# Side-chain replacements in an antibody Fv against a DUF2158 domain-containing protein

Target, a DUF2158 domain-containing protein from Actinomycetes: MAIERGDVLKATTAGGGTIELRALGAPMQGRDFPVVWVCTEAEWRRSQAVGDEADGLPWPLDAVQELATA

Starting Fv, numbered sequentially along each chain: VH: QVQLVQSGGGLVQPGGSLRVSCAASGFAFNDYIMDWVRQAPGKGFEWVGRSKDKANNFTTEYAASVRGRFTISRHTSEDLLYLELNTVKTEDTAVYFCARDNLEEGENIIIDIGFDIWGQGTMVTVSS VL: DIQMTQSPSSVSASVGDRVIITCRASQGIEHVLAWYQQKPGRAPRLLIYDASTLYSGVPSRFSGRGSGTEFTLTINSLQPEDFATYYCQQLFLFPLTFGGGTKVEIK

Co-folded model of the target and the binder:
């Protein structure tokens, strides 16, 4: 699965549910496992409108289910 | 009747060990994530850890405060969940609850329900 | 870790009152939030999940709202059996975390 900045991801929450997140970049090696930096759709839209960097967090790559279809 | 019945607990000295047990009935125990949470006297809740379901090979996860000291396991044929507390500290004093961690499956989405069934709680007191 | 802050820490109210309890997350958690009721000496009981969905068997006077970082639990006509402490919980990001609780006392 090729992930790039701006992609919408279907991801798994800590509780095991499904959410959609925006990728802030390609997957990278985290401290203990591979991650992708993500943000919420609301934060993505805010950052795009203002032109600054989105506040993100590292999401475990194995908790990304698929790219969301457009 | 869906229920979780706890046993074990009691008084233990710092550095000691203790096991708390949780017996499930009325549901397909191995198909659910099971969590342990604790509540110190007069305080709120702290998530301790969990055993994932059969689909995830019953792998476990722990809060940083207990990682390396506590062990969560299952007896999958007897529908028992265990929490083994080792190298205990006074700050481990709490009522320990087991809980079923549930999900709601929709067409294209899985919704977090959270802890929909709780055991009655087991007091663990760590004191000299 | 995501901090969950509840307010008020306690409230005194009369039977029939509308009670509103607030839960704030230190970062966005979408709708991934549950509410629990705990009576003294008892295990908690799930009231609301996914921020606003009423759990089976829970009276309709309980309702939940919010998304992102701000969430409320409302009891629309407080009953004597609603004397309890209420907790929110996020299930969005590991580790799972709870609010500090709101104690509802009957005046």
């Amino acid at each position: 699965m090729a992930i790039e900045r701006g992609d919408v991801l279907k991801a798994t929450t800590a509780g095991g549910g499904t959410i959609e997140l925006r990728a802030l970049g390609a997957p990278m090696q985290g401290r203990d496992f591979p991650v992708v930096w993500v943000c919420t759709e609301a934060e993505w839209r805010r950052s795009q409108a203002v032109g600054d960097e989105a506040d993100g967090l590292p999401w475990p790559l194995d908790a990304v289910q698929e790219l969301a279809t457009a | 009747q869906v229920q979780l019945v706890q046993s074990g607990g009691g008084l233990v000295q710092p550095g000691g060990s203790l096991r708390v047990s949780c017996a499930a009935s009325g549901f397909a125990f191995n198909d659910y994530i099971m969590d342990w949470v604790r509540q110190a006297p007069g305080k709120g809740f702290e998530w301790v850890g969990r055993s994932k379901d059969k689909a995830n090979n019953f792998t476990t996860e722990y809060a940083a405060s207990v990682r390396g000291r506590f062990t969560i396991s299952r007896h999958t044929s007897e529908d028992l969940l265990y929490l083994e507390l080792n190298t205990v500290k006074t700050e481990d004093t709490a009522v320990y609850f087991c809980a079923r961690d549930n999900l709601e499956e929709g067409e294209n989405i899985i919704i977090d329900i959270g802890f929909d069934i709780w055991g009655q709680g087991t007091m663990v007191t760590v004191s000299s | 870790d995501i901090q969950m802050t509840q307010s008020p820490s306690s409230v005194s109210a009369s039977v029939g009152d509308r009670v509103i309890i607030t839960c704030r997350a230190s970062q966005g958690i979408e709708h991934v939030l549950a509410w629990y009721q705990q009576k003294p000496g008892r295990a908690p009981r799930l009231l609301i999940y996914d921020a606003s969905t009423l759990y089976s068997g829970v009276p309709s006077r309980f309702s939940g709202r919010g998304s992102g970082t701000e969430f409320t639990l409302t009891i629309n006509s407080l009953q004597p059996e609603d004397f309890a402490t209420y907790y929110c919980q996020q299930l969005f990001l590991f580790p799972l975390t709870f609010g500090g609780g709101t104690k509802v006392e009957i005046k």

The structures were modeled rather than measured, so every effect on binding below is a prediction.

## VH A28T

With VH A28T, the binder's predicted hold on the target was essentially unchanged. Neither alanine nor threonine at this CDR-H1 position made lasting contact with the target, so the starting design remained the baseline.

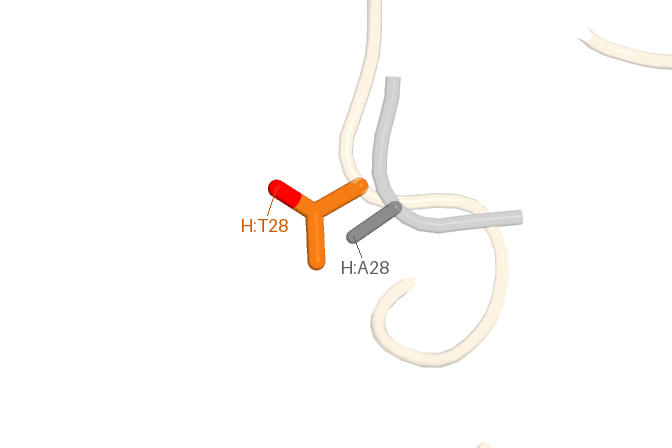
VH A28T, with the old side chain gray and the new one orange; target residues, blue in these close-ups, are too distant to appear. In every panel, a dashed line is a polar contact in that particular model; a bond that most other predictions lack is treated as absent in the text.

## VH I110M

The computed verdict on VH I110M was improved binding, and it became the baseline. In CDR-H3, Met110 kept the backbone hydrogen bonds to target Thr18 but gave up isoleucine's packing against target Gly17. Meanwhile, VH Ile109 settled against target Thr18, and VL Phe94 against target Ala14. Removing a branch next to the backbone may have let the loops seat better.

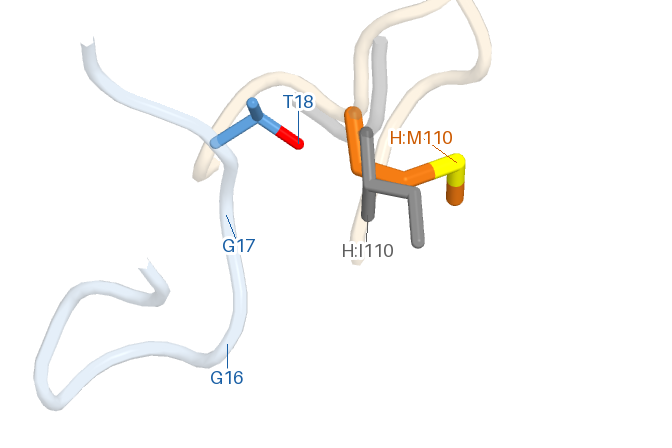
VH I110M beside target Gly16, Gly17 and Thr18.

## VL L91G + F92E + L96G

VL L91G + F92E + L96G appeared severely detrimental to predicted binding and was discarded. No reliable bound arrangement emerged. In the baseline, these CDR-L3 side chains covered target Ala14, Gly15, Ile19, Leu21 and Trp59. Stripping the leucines and putting a charge against nonpolar surface were both plausible causes.

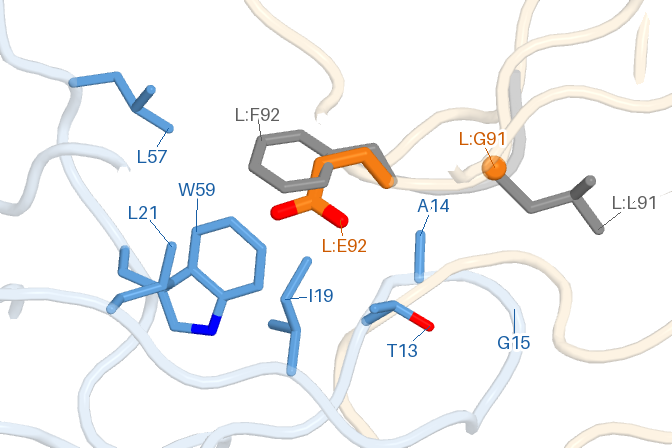
VL F92E and L91G, overlaid on the baseline pose, near target Ala14, Gly15, Ile19, Leu21 and Trp59.

## VH D101M + N108K + D112V

The VH D101M + N108K + D112V variant was predicted to bind far worse and was dropped. In CDR-H3, Met101 packed more closely on target Gly15, but Lys108 lost the backbone hydrogen bond to target Lys10. Val112 could not reproduce aspartate's hydrogen bonds to target Thr13 and the backbone of Gly16 and Gly17. That polar network seemed the likeliest costly loss, though it was not tested alone.

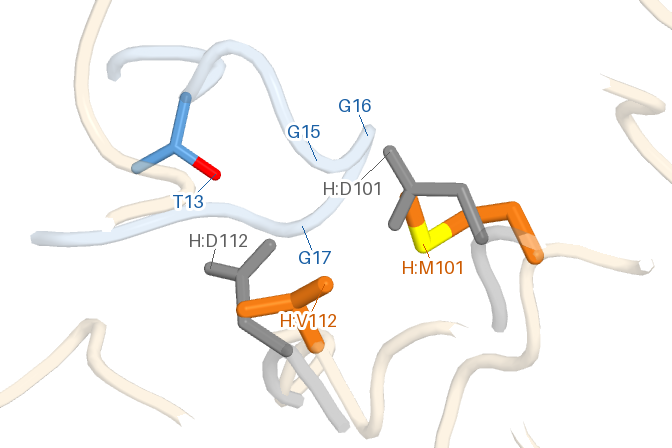
VH D112V and D101M beside target Thr13, Gly15, Gly16 and Gly17.

## VH I33N + VL V32L + VL F92T

The VH I33N + VL V32L + VL F92T variant's modeled grip was looser than the baseline's, so it was set aside. VH Asn33 only grazed the target, and VL Leu32 rested on target Thr13 as valine had. VL Thr92 retained its backbone bond to target Ala14 and its contact with Trp59, but no longer reached Ile19 or Leu21. Threonine was probably too small to stand in for the ring.

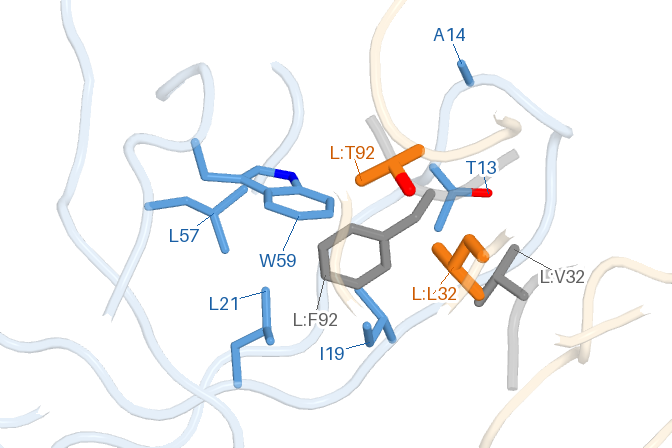
VL F92T and V32L near target Thr13, Ala14, Ile19, Leu21 and Trp59.

## VH D101Q + VH L103T + VL F94Y

With VH D101Q + VH L103T + VL F94Y, the predicted hold stayed about the same, and so did the baseline. VH Gln101 added packing and a hydrogen bond at target Gly15. VH Thr103 still lay against target Gly16, and VL Tyr94 against Ala14. The new bond may merely have repaid the cost of taking a polar group out of water.

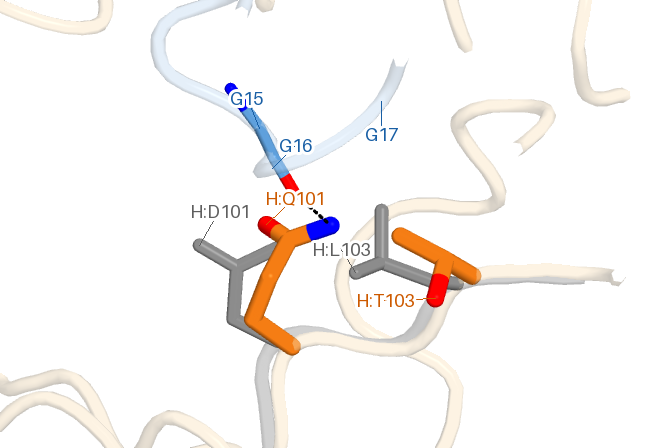
VH L103T and D101Q beside target Gly15, Gly16 and Gly17.

## VH M110I + VL E30L + VL F94V

For VH M110I + VL E30L + VL F94V, computed binding worsened, and the baseline stood. VH Ile110 regained target Gly17 and VL Leu30 reached Ile19 as well as Thr40, but the smaller VL Val94 hardly met Ala14. VH Ile109 left target Thr18, while backbone bonds from VH Asn108 to target Lys10 and VL Leu91 to target Ala14 disappeared. The candidate had thus undone the packing gained with VH Met110.

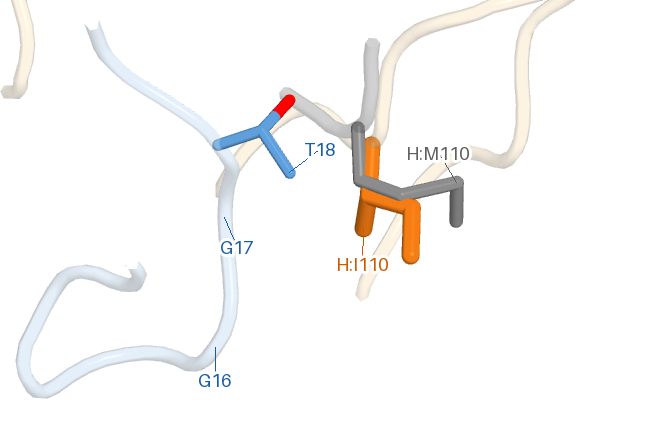
VH M110I beside target Gly16, Gly17 and Thr18.

## VH I109T

VH I109T appeared inconsequential for predicted binding and was not kept. Threonine leaned on target Thr18 just as isoleucine had, suggesting that this CDR-H3 position did not need a large hydrophobic group.

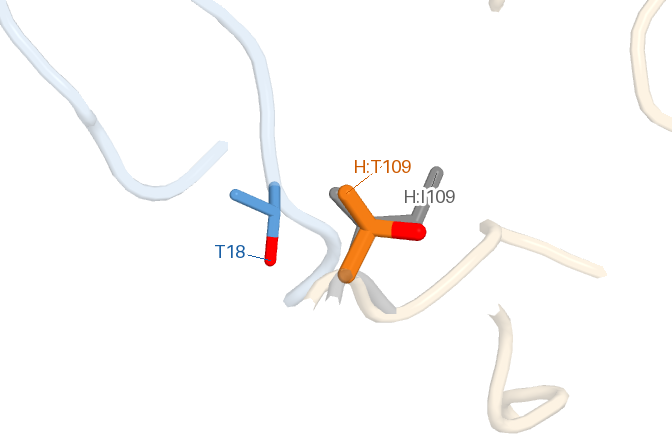
VH I109T next to target Thr18.

## VH L103M + VL L91T + VL F94P

The VH L103M + VL L91T + VL F94P variant probably bound worse, according to the model, and was rejected. VH Met103 spread from target Gly16 onto Gly15, and VL Pro94 still met Ala14. VL Thr91 kept its backbone bonds but stopped packing on target Gly15.

Despite some new packing elsewhere, VH Asp112 lost its bond to target Gly16, VL Glu30 left Thr40, and VL Phe92 left Leu21. A shorter side chain and a rigid proline in CDR-L3 may have shifted the fit.

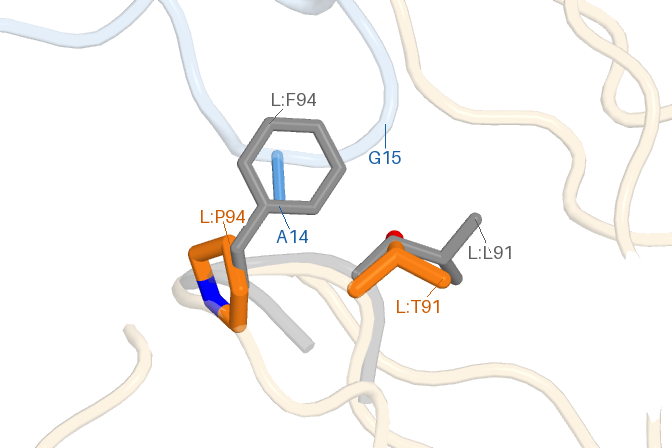
VL L91T and F94P beside target Ala14 and Gly15.

## VH L103R + VL E30D + VL F92D

The predicted grip of VH L103R + VL E30D + VL F92D was far looser, and the candidate was abandoned. The model could not place it on the target with confidence. Previously, VH Leu103 had touched target Gly16, VL Glu30 had touched Thr40, and VL Phe92 had covered Ile19, Leu21 and Trp59. A carboxylate facing that hydrophobic patch was again a suspect, though the other replacements may have contributed.

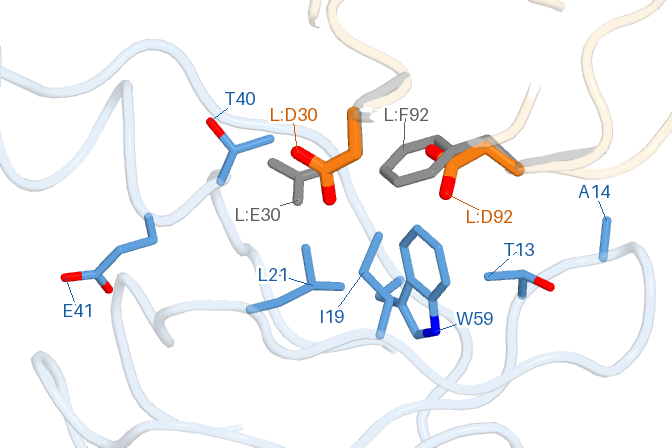
VL F92D and E30D, overlaid on the baseline pose, near target Ile19, Leu21, Thr40, Glu41 and Trp59.

## VH M110Q

With VH M110Q, the modeled hold neither tightened nor loosened appreciably, so methionine stayed. Glutamine preserved the backbone hydrogen bonds to target Thr18. Both residues are unbranched near the backbone, which suggested that shape mattered more here than polarity.

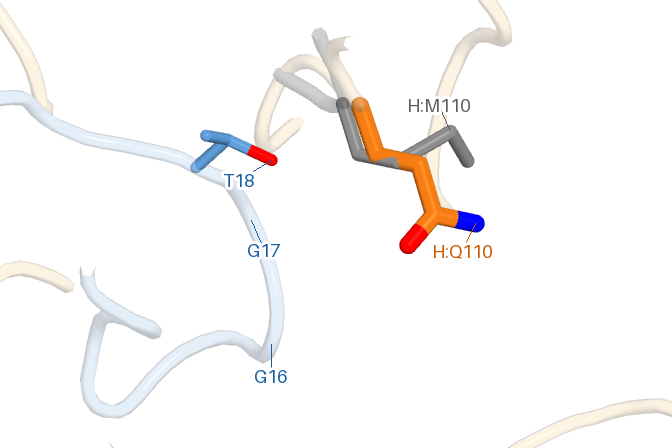
VH M110Q beside target Gly16, Gly17 and Thr18.

## VH N30S + VH D101M + VL F94L

The computed verdict on VH N30S + VH D101M + VL F94L was stronger binding, and all three entered the baseline. VH position 30 stayed clear of the target. VH Met101 packed on target Gly15, which aspartate had only brushed. VL Leu94 maintained contact with target Ala14, although VL Leu96 lost it.

Replacing a charge with nonpolar cover may have helped. The same methionine had appeared in a much weaker candidate, but this time VH Asn108 and Asp112 were retained.

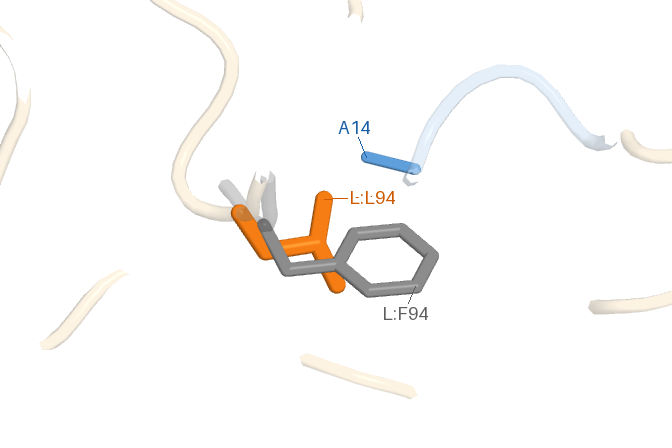
VL F94L next to target Ala14.

## VH I109G + VL Q27V + VL L93M

VH I109G + VL Q27V + VL L93M appeared highly beneficial to predicted binding and became the baseline. VH Gly109 kept only a faint contact with target Thr18, and VL Val27 lost glutamine's marginal one with Leu57. VL Met93 lay on target Leu57 and Trp59, as leucine had. These contacts did not explain so large a gain. A freer CDR-H3 backbone or a better-fitting methionine were possibilities only.

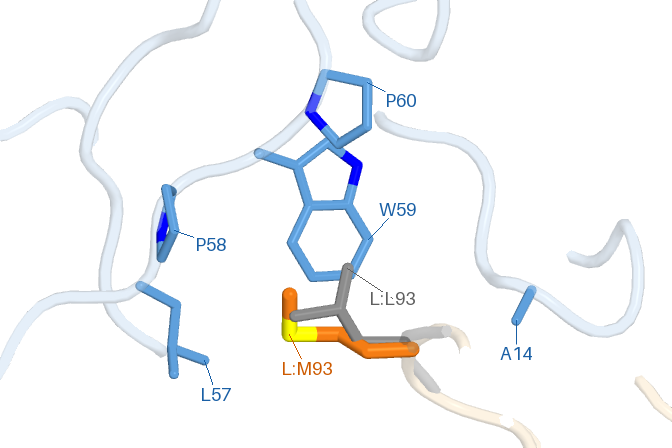
VL L93M near target Ala14, Leu57, Pro58, Trp59 and Pro60.

## VH G109A + VH D112Q + VL L91K

The VH G109A + VH D112Q + VL L91K variant was expected to bind worse and was not adopted. VH Ala109 restored packing on target Thr18, and VH Asn108 bonded to Lys10 again. VH Gln112 still hydrogen-bonded to target Thr13, but no longer to the backbone of Gly16 and Gly17. VL Lys91 kept its backbone bonds while losing the packing on target Gly15. Aspartate's short carboxylate probably suited this glycine-rich turn better than a longer amide.

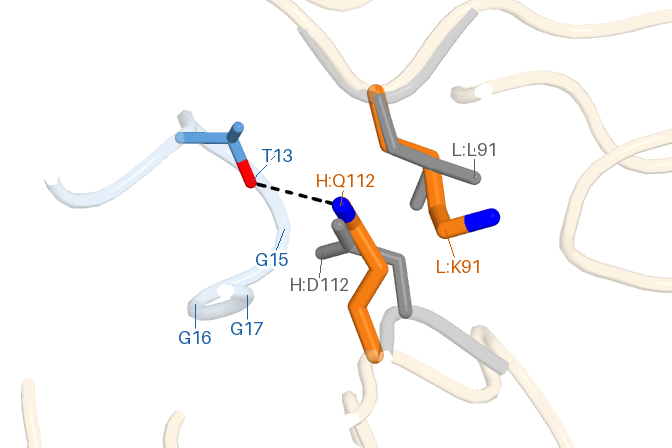
VH D112Q and VL L91K beside target Thr13, Gly15, Gly16 and Gly17.

## VL F92S

The VL F92S variant's predicted grip was far looser, and phenylalanine was retained. Serine kept the backbone bond to target Ala14 but lost the ring's packing, which in this baseline spanned Ile19, Leu57 and Trp59. VL Glu30 also left target Thr40 and VL Leu91 stopped packing on Gly15, although VL Val27 reached Leu57. As a lone replacement, this gave the clearest evidence that the side chain at VL 92 mattered.

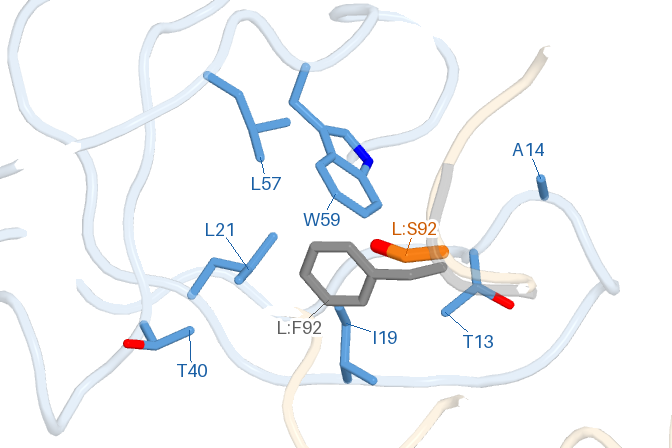
VL F92S near target Ala14, Ile19, Leu21, Thr40, Leu57 and Trp59.

## The final design and what the target wants

The best design carried VH N30S + D101M + I109G + I110M and VL Q27V + L93M + F94L. It had a confidently modeled interface and was predicted to bind far better than the start.

Final sequence: VH: QVQLVQSGGGLVQPGGSLRVSCAASGFAFSDYIMDWVRQAPGKGFEWVGRSKDKANNFTTEYAASVRGRFTISRHTSEDLLYLELNTVKTEDTAVYFCARMNLEEGENGMIDIGFDIWGQGTMVTVSS VL: DIQMTQSPSSVSASVGDRVIITCRASVGIEHVLAWYQQKPGRAPRLLIYDASTLYSGVPSRFSGRGSGTEFTLTINSLQPEDFATYYCQQLFMLPLTFGGGTKVEIK

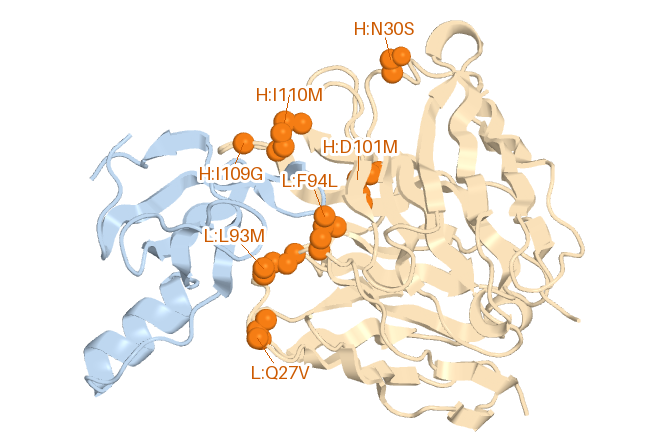
The final complex, with the target pale blue, the binder pale orange and side chains changed from the start as orange spheres.

The predictions favored a binder that enclosed the target's Thr13 to Thr18 turn. Its glycines offer backbone rather than side chains, and VH Asp112 suited them with a compact hydrogen-bond acceptor. VH Arg50 and the backbones of VH 110, VL 91 and VL 92 supplied further bonds. Nonpolar cover came from VH Met101, VH Leu103, VL Leu91 and VL Leu94. An unbranched methionine or glutamine was preferred at VH 110, and VH 109 needed no bulk.

The target's Ile19, Leu57 and Trp59 patch favored an aromatic ring at VL 92, with a flexible hydrophobic neighbor at VL 93. The predictions argued most clearly against small polar or acidic residues at VL 92. Replacing VH Asp112 or VL Leu91 also looked unwise, though that evidence came only from combined replacements.